A proline in a glutamate-proline-glycine-proline loop sat at the centre of this site on a DJ-1/PfpI family protein from Pseudomonadota, possibly one domain of a longer chain. The binder was a 114-residue nanobody. All structures and binding outcomes here were predicted by modelling the interface, and none was measured.

Target sequence: MSPPRPHQVVAIAYDRLCTFEFGCVTELFALERPELGVDWYRFAVCAIEPGPLRAAGGITVSAPHKLAMLDRADTIIIPGWRDPDELPPAALLKKLRAAYARGARLCSIC

Starting nanobody: DVQLQESGGGLVQAGGSLRLSCAASGSLLSFDYLGWWRQAPGKEREFVARINPADDTYLADSVKGRFTISIDSAENTLALQMNRLKPEDTAVYYCFAWDDGDYWGQGTQVTVSS

Co-folded model of the target and the binder:
């Protein structure tokens, strides 16, 4: 089976967002680079949890997609994590395990 | 499917208190997030408060210091304690649960008279 779609990169957004790491991901992947002549991937951001997502400086962010977008991801980017001693939501872990089982790449940025 | 039912709404004078409760047909601790949203007449539904089972809470700025969200795991209920109520708090309040699916209660009316 040979799906015709481009490679789907999805970054997660979460409450108490590591804003620097998230900004790095969006700078690398969200800006169009037509000078490179490549259109082999698409980039999306999904919120892993409902309601407002707090970020540095007292701002809040929202994402266009919900957690279900991870089902369509070929690469998942986890831009930092808010607290290394806090387990991620069970719904996120379930999506990440399913993505791994289907061969998606899981990447983190520290 | 999980059924959510709010109770505790009603009419109260400004400066008063109410305690909303939400009962569920399944374990509330099985959800990643629980919360309360509200909708005033003619407005969009807005976020009020969120809690996860590890007791991490987040309240909207408009209610910080006045409202408290909590889970009673023994009674399997979600509560919203509302103090120092203002007429602007008048709305239908909805219990909300989330596990990648959205689960909403039917809503309970809170009316704050001046």

Numbering runs sequentially along each chain, not by an antibody scheme. Substitutions were always in the nanobody, each variant being built on and compared with the best design so far, the template.

The first variant was Asp100Glu in CDR3, where the aspartate lay against target Leu67 and formed a salt bridge with target Lys95. Predicted affinity decreased. Glutamate reached both Lys94 and Lys95 but left Leu67, so the added charge pairing apparently did not repay the lost packing.

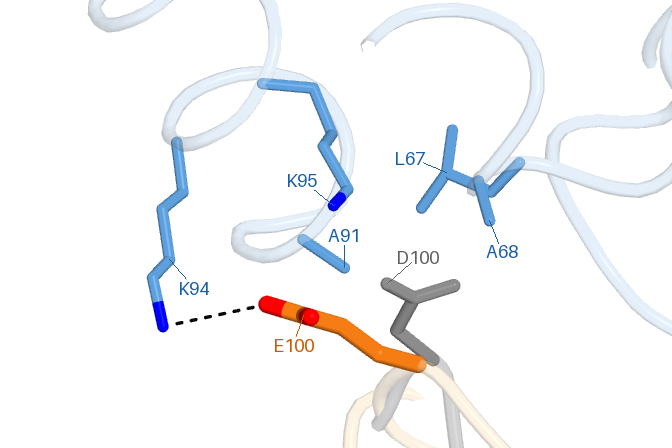
Asp100Glu near target Leu67, Lys94 and Lys95, with the old side chain gray, the new one orange and target residues blue. The close-ups each come from a single predicted structure, whose polar contacts are dashed; the discussion ignores those that don't recur across predictions.

Asp56Tyr in CDR2 was combined with Asp100Leu. Asp56 had paired with target Arg16, close to the like-charged target Asp15, and Asp100 with Lys95. The predicted loss was large, and the variant could not be placed reliably. Removing both salt bridges was a plausible cause.

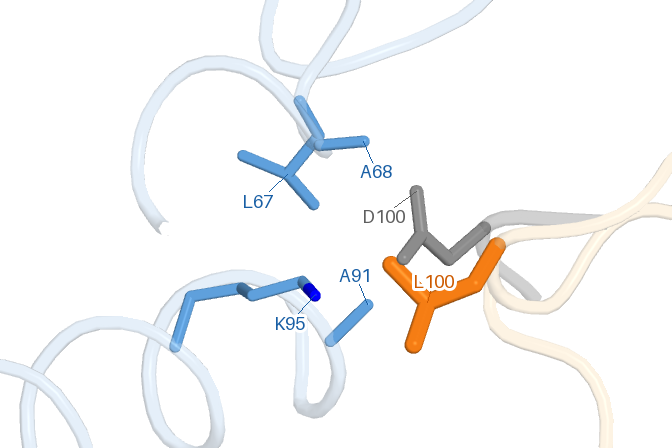
Asp100Leu beside target Leu67, Ala91 and Lys95.

Asp32Gln and Tyr33Phe changed CDR1. Asp32 had hydrogen-bonded to the backbone of target Ala90 and Ala91, while Tyr33 bonded to target Glu49 and Arg82 and rested against Pro50 and Pro89. Predicted binding was far weaker, with no dependable pose. Aspartate suits the exposed backbone amides at a helix start, and glutamine may have fitted poorly, but neither substitution was isolated.

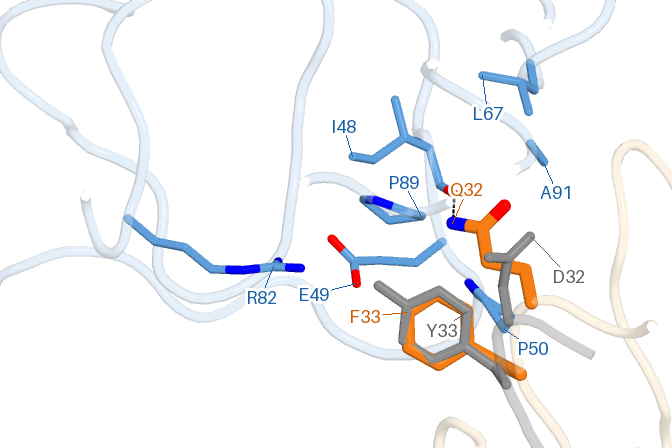
Asp32Gln and Tyr33Phe near target Glu49, Arg82, Pro89 and Ala91.

Tyr58Leu replaced a CDR2 ring lying across target Pro52 and Arg54. The modelled interaction got weaker. Leucine kept only Pro52, and the nanobody's salt bridge to Arg16 also disappeared. A flat ring probably supported the arginine at target position 54 better than a branched chain could.

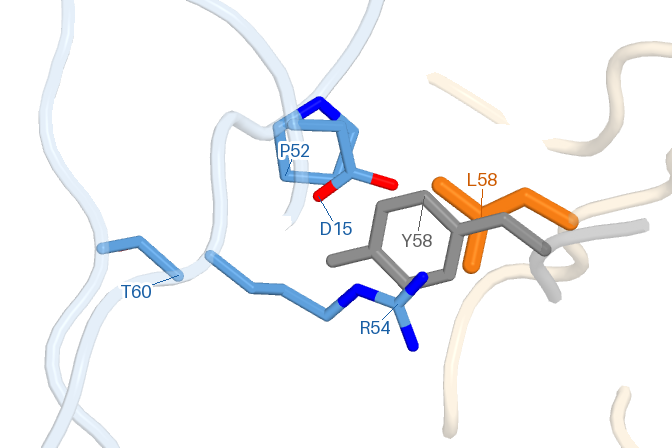
Tyr58Leu beside target Pro52 and Arg54.

Asp55Gly, Trp98Gln and Asp100Glu came together. Asp55 in CDR2 had no lasting contact, Trp98 in CDR3 covered target Glu49, Pro50, Leu67 and Ala91, and Asp100 met Leu67 and Lys95. The combination was predicted to stabilize the complex and became the template. Gln98 touched only Pro50, Glu100 settled against Ala91 and paired with Lys94, and nanobody Trp37 and Arg50 gained packing with Pro50. Since Asp100Glu alone had been a predicted loss, the gain presumably needed at least one of its companions. Removing the bulky indole may have let the loop seat differently.

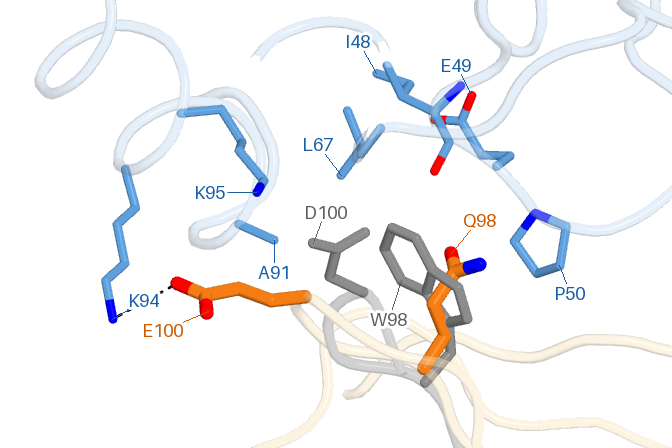
Trp98Gln and Asp100Glu near target Pro50, Leu67, Ala91 and Lys94.

Arg50Lys in CDR2 was paired with Asp99Gly in CDR3. The arginine had a salt bridge to target Asp15, bonded to the backbone of target Pro50 and Pro52, and leaned on Pro50; Asp99 only grazed the target. Predicted affinity fell sharply. Lysine kept the polar links but lost the packing, and nanobody Glu100 also lost packing. The broad guanidinium may have mattered, or glycine may have loosened CDR3.

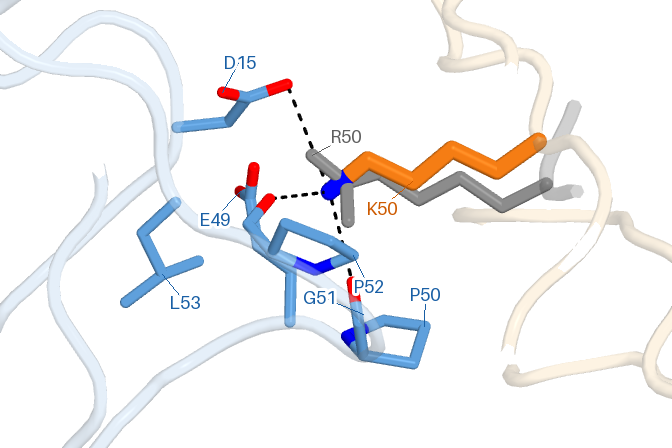
Arg50Lys beside target Asp15, Pro50 and Pro52.

Tyr33Lys replaced the ring that bonded to target Glu49 and lay against Pro50 and Pro89. It was predicted to destabilize the complex severely, and no trustworthy pose emerged. A possible charge pair with Glu49 seemed a poor exchange for an aromatic face between prolines.

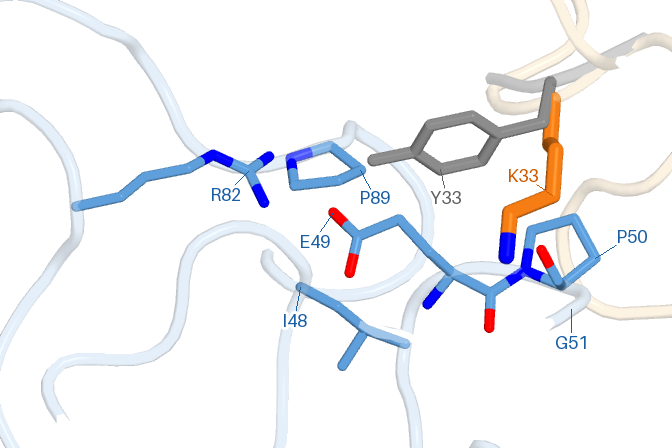
Tyr33Lys, overlaid on the template's pose, near target Glu49, Pro50 and Pro89.

Tyr58Phe and Gln98Asn trimmed the residues touching target Pro52 and Arg54, and target Pro50, respectively. Predicted binding was essentially unchanged, so the template stayed. Phenylalanine kept the tyrosine's contacts, while the shorter asparagine scarcely reached Pro50. Both may have been neutral, or their effects may have cancelled.

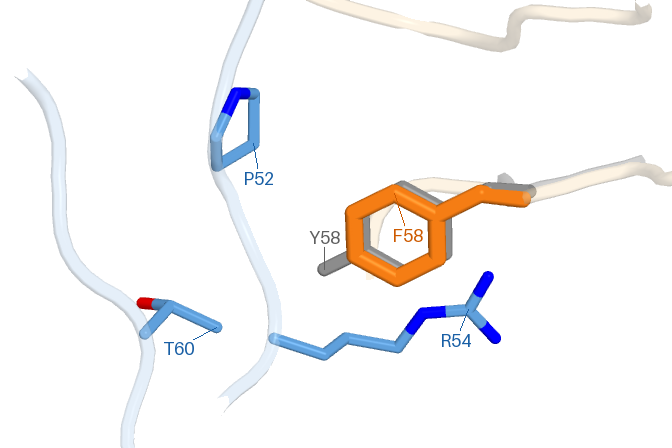
Tyr58Phe beside target Pro52, Arg54 and Thr60.

Tyr33Glu and Arg50His altered the ring beside target Glu49 and the arginine paired with target Asp15. A large predicted loss followed, without a credible pose. Glutamate would have faced a like charge, and histidine is short and mostly neutral, so either could have been responsible.

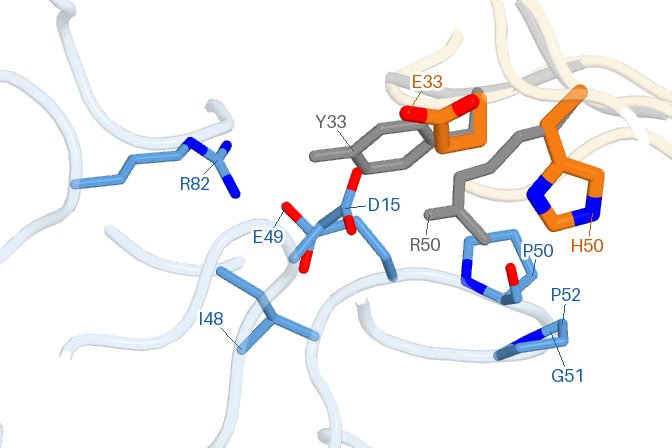
Tyr33Glu and Arg50His, overlaid on the template's pose, near target Asp15, Glu49 and Pro50.

Glu100Phe replaced the side chain that lay along target Ala91 and paired with Lys94. The modelled interaction got much weaker. The ring touched Ala90, Ala91 and Lys94, and hydrogen bonds appeared elsewhere, but the Lys94 salt bridge was gone. This helix seemed to favor an acidic partner over added hydrophobic surface.

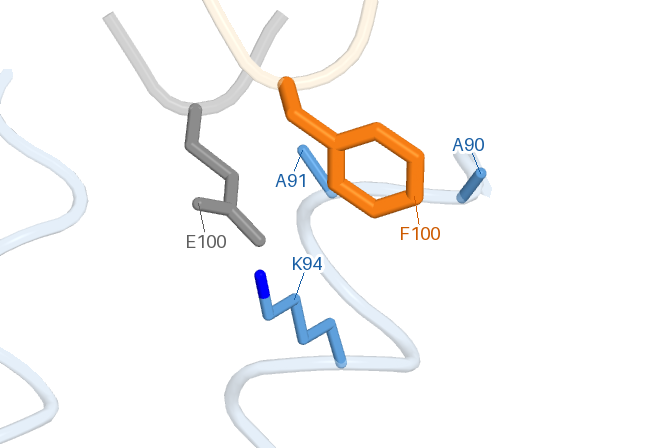
Glu100Phe against target Ala90, Ala91 and Lys94.

Phe96Val shrank a CDR3 residue that rested on target Pro50. Predicted affinity dropped steeply. Valine made no lasting contact, and nanobody Trp37 lost Pro50 too, suggesting that the ring helped hold the proline in a shared aromatic pocket.

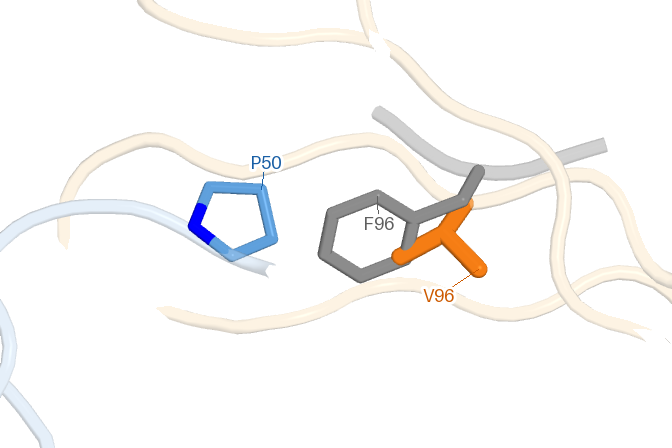
Phe96Val beside target Pro50.

Asp32Gly, Tyr58Phe and Phe96Pro changed the residues meeting the target's Ala90 and Ala91 backbone, Pro52 and Arg54, and Pro50, respectively. Predicted binding was much weaker. Phe58 kept its contacts, but glycine lost the backbone hydrogen bonds and proline did not reach Pro50, making those two the likelier causes.

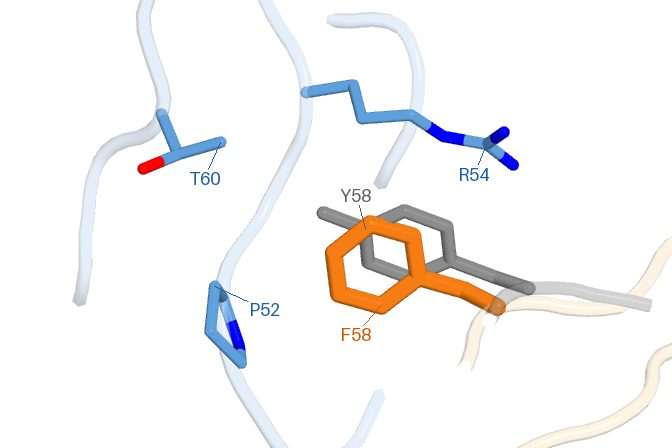
Tyr58Phe next to target Pro52 and Arg54.

Tyr58Trp enlarged the ring over target Pro52 and Arg54. The result was a predicted loss. Tryptophan added contacts with target Leu53 and Thr60, while framework Phe47 lost target Gly51. The contacts did not clearly explain the outcome.

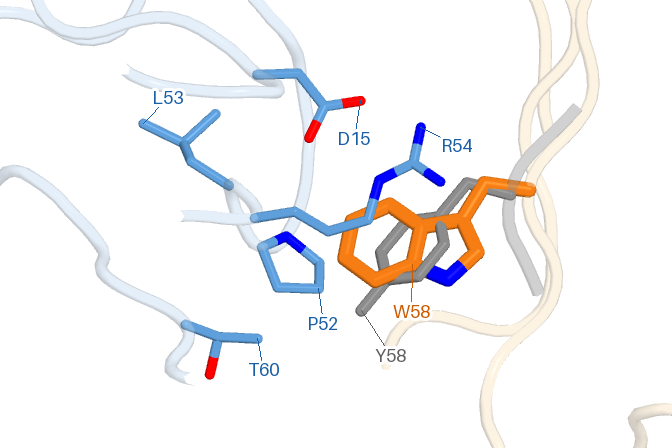
Tyr58Trp against target Pro52, Leu53, Arg54 and Thr60.

Tyr33Phe and Phe96Tyr removed the hydroxyl that bonded to target Glu49 and added one to the ring on target Pro50. Predicted affinity increased, and this became the template. Phe33 kept the earlier packing and added target Ile48, Tyr96 stayed on Pro50, and nanobody Gln98 gained a hydrogen bond to the Ile48 backbone. Neither substitution could be credited alone. The hydroxyl at 33 was apparently dispensable here, which cast more suspicion on Asp32Gln in the earlier pairing.

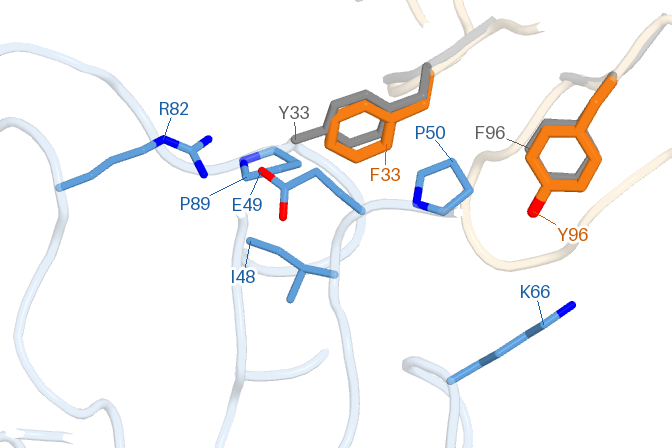
Tyr33Phe and Phe96Tyr around target Ile48, Glu49, Pro50 and Pro89.

Tyr96Ile put a branched chain in place of the ring on target Pro50. It was predicted to destabilize the complex. Like valine, isoleucine made no sustained contact, probably lacking the reach and flat face of an aromatic residue.

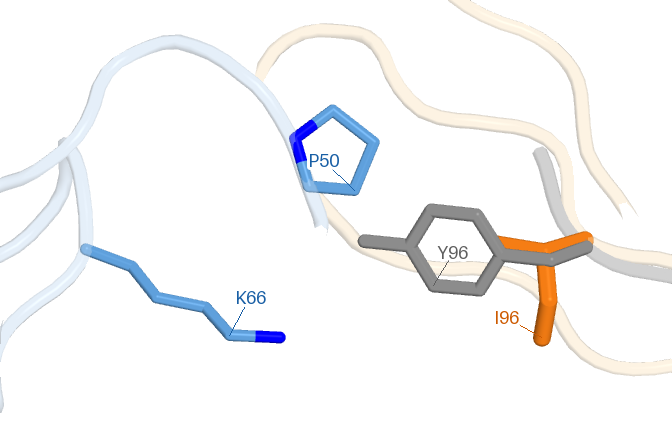
Tyr96Ile near target Pro50 and Lys66.

Tyr58Phe was then tried alone, on the ring spanning target Pro52 and Arg54. The modelled interaction got stronger, and the substitution was kept. The contacts were unchanged and offered no explanation, though shedding a hydroxyl with no target partner may have lowered the cost of burial.

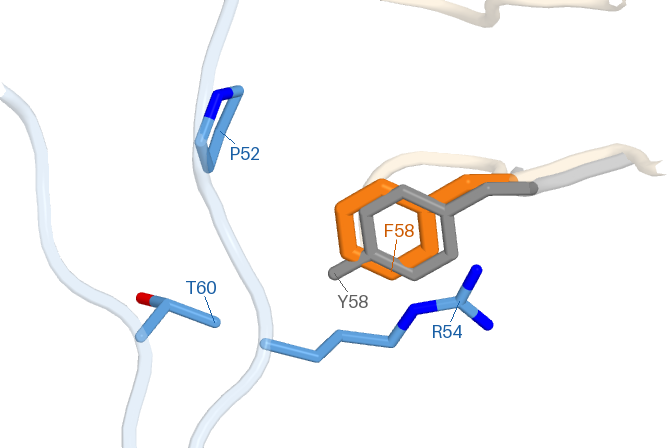
Tyr58Phe by target Pro52, Arg54 and Thr60.

Arg50Phe and Tyr96Ala replaced the arginine linked to target Asp15 and the loop backbone, and the ring on target Pro50. The predicted loss was large, with no reliable placement. The variant had probably given up both a polar anchor and a wall of the proline's pocket.

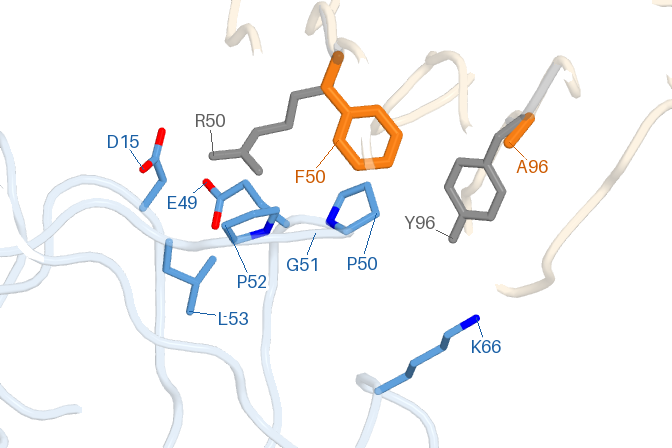
Arg50Phe and Tyr96Ala, overlaid on the template's pose, near target Asp15, Pro50 and Pro52.

The best design carried Tyr33Phe, Asp55Gly, Tyr58Phe, Phe96Tyr, Trp98Gln and Asp100Glu. Its interface was confidently modelled, and its predicted binding was far stronger than the starting nanobody's.

Final nanobody: DVQLQESGGGLVQAGGSLRLSCAASGSLLSFDFLGWWRQAPGKEREFVARINPAGDTFLADSVKGRFTISIDSAENTLALQMNRLKPEDTAVYYCYAQDEGDYWGQGTQVTVSS

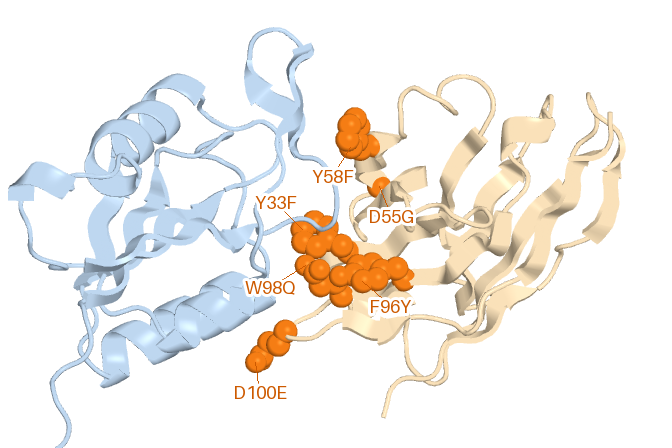
The final complex, with the target pale blue, the nanobody pale orange and side chains that differ from the start as orange spheres.

Overall, the predictions favored aromatic rings around the target's prolines: nanobody Phe33, Trp37 and Tyr96 at Pro50, and Phe47 and Phe58 at Pro52. At nanobody position 58, phenylalanine improved on tyrosine, while leucine and tryptophan fell short. Position 98 accommodated glutamine in place of tryptophan.

Around that core, the favored design kept Arg50 for target Asp15 and the loop backbone, Asp32 for the helix start at Ala90, and acids at 56, 100 and 102 for target Arg16, Lys94 and Lys66. The evidence for positions 32, 50 and 56 came only from combined substitutions, and 37, 47 and 102 were never varied. The predictions argued against a charge at 33, an aliphatic residue at 96 and a hydrophobic residue at 100, and against assuming that more contacts mean a better design.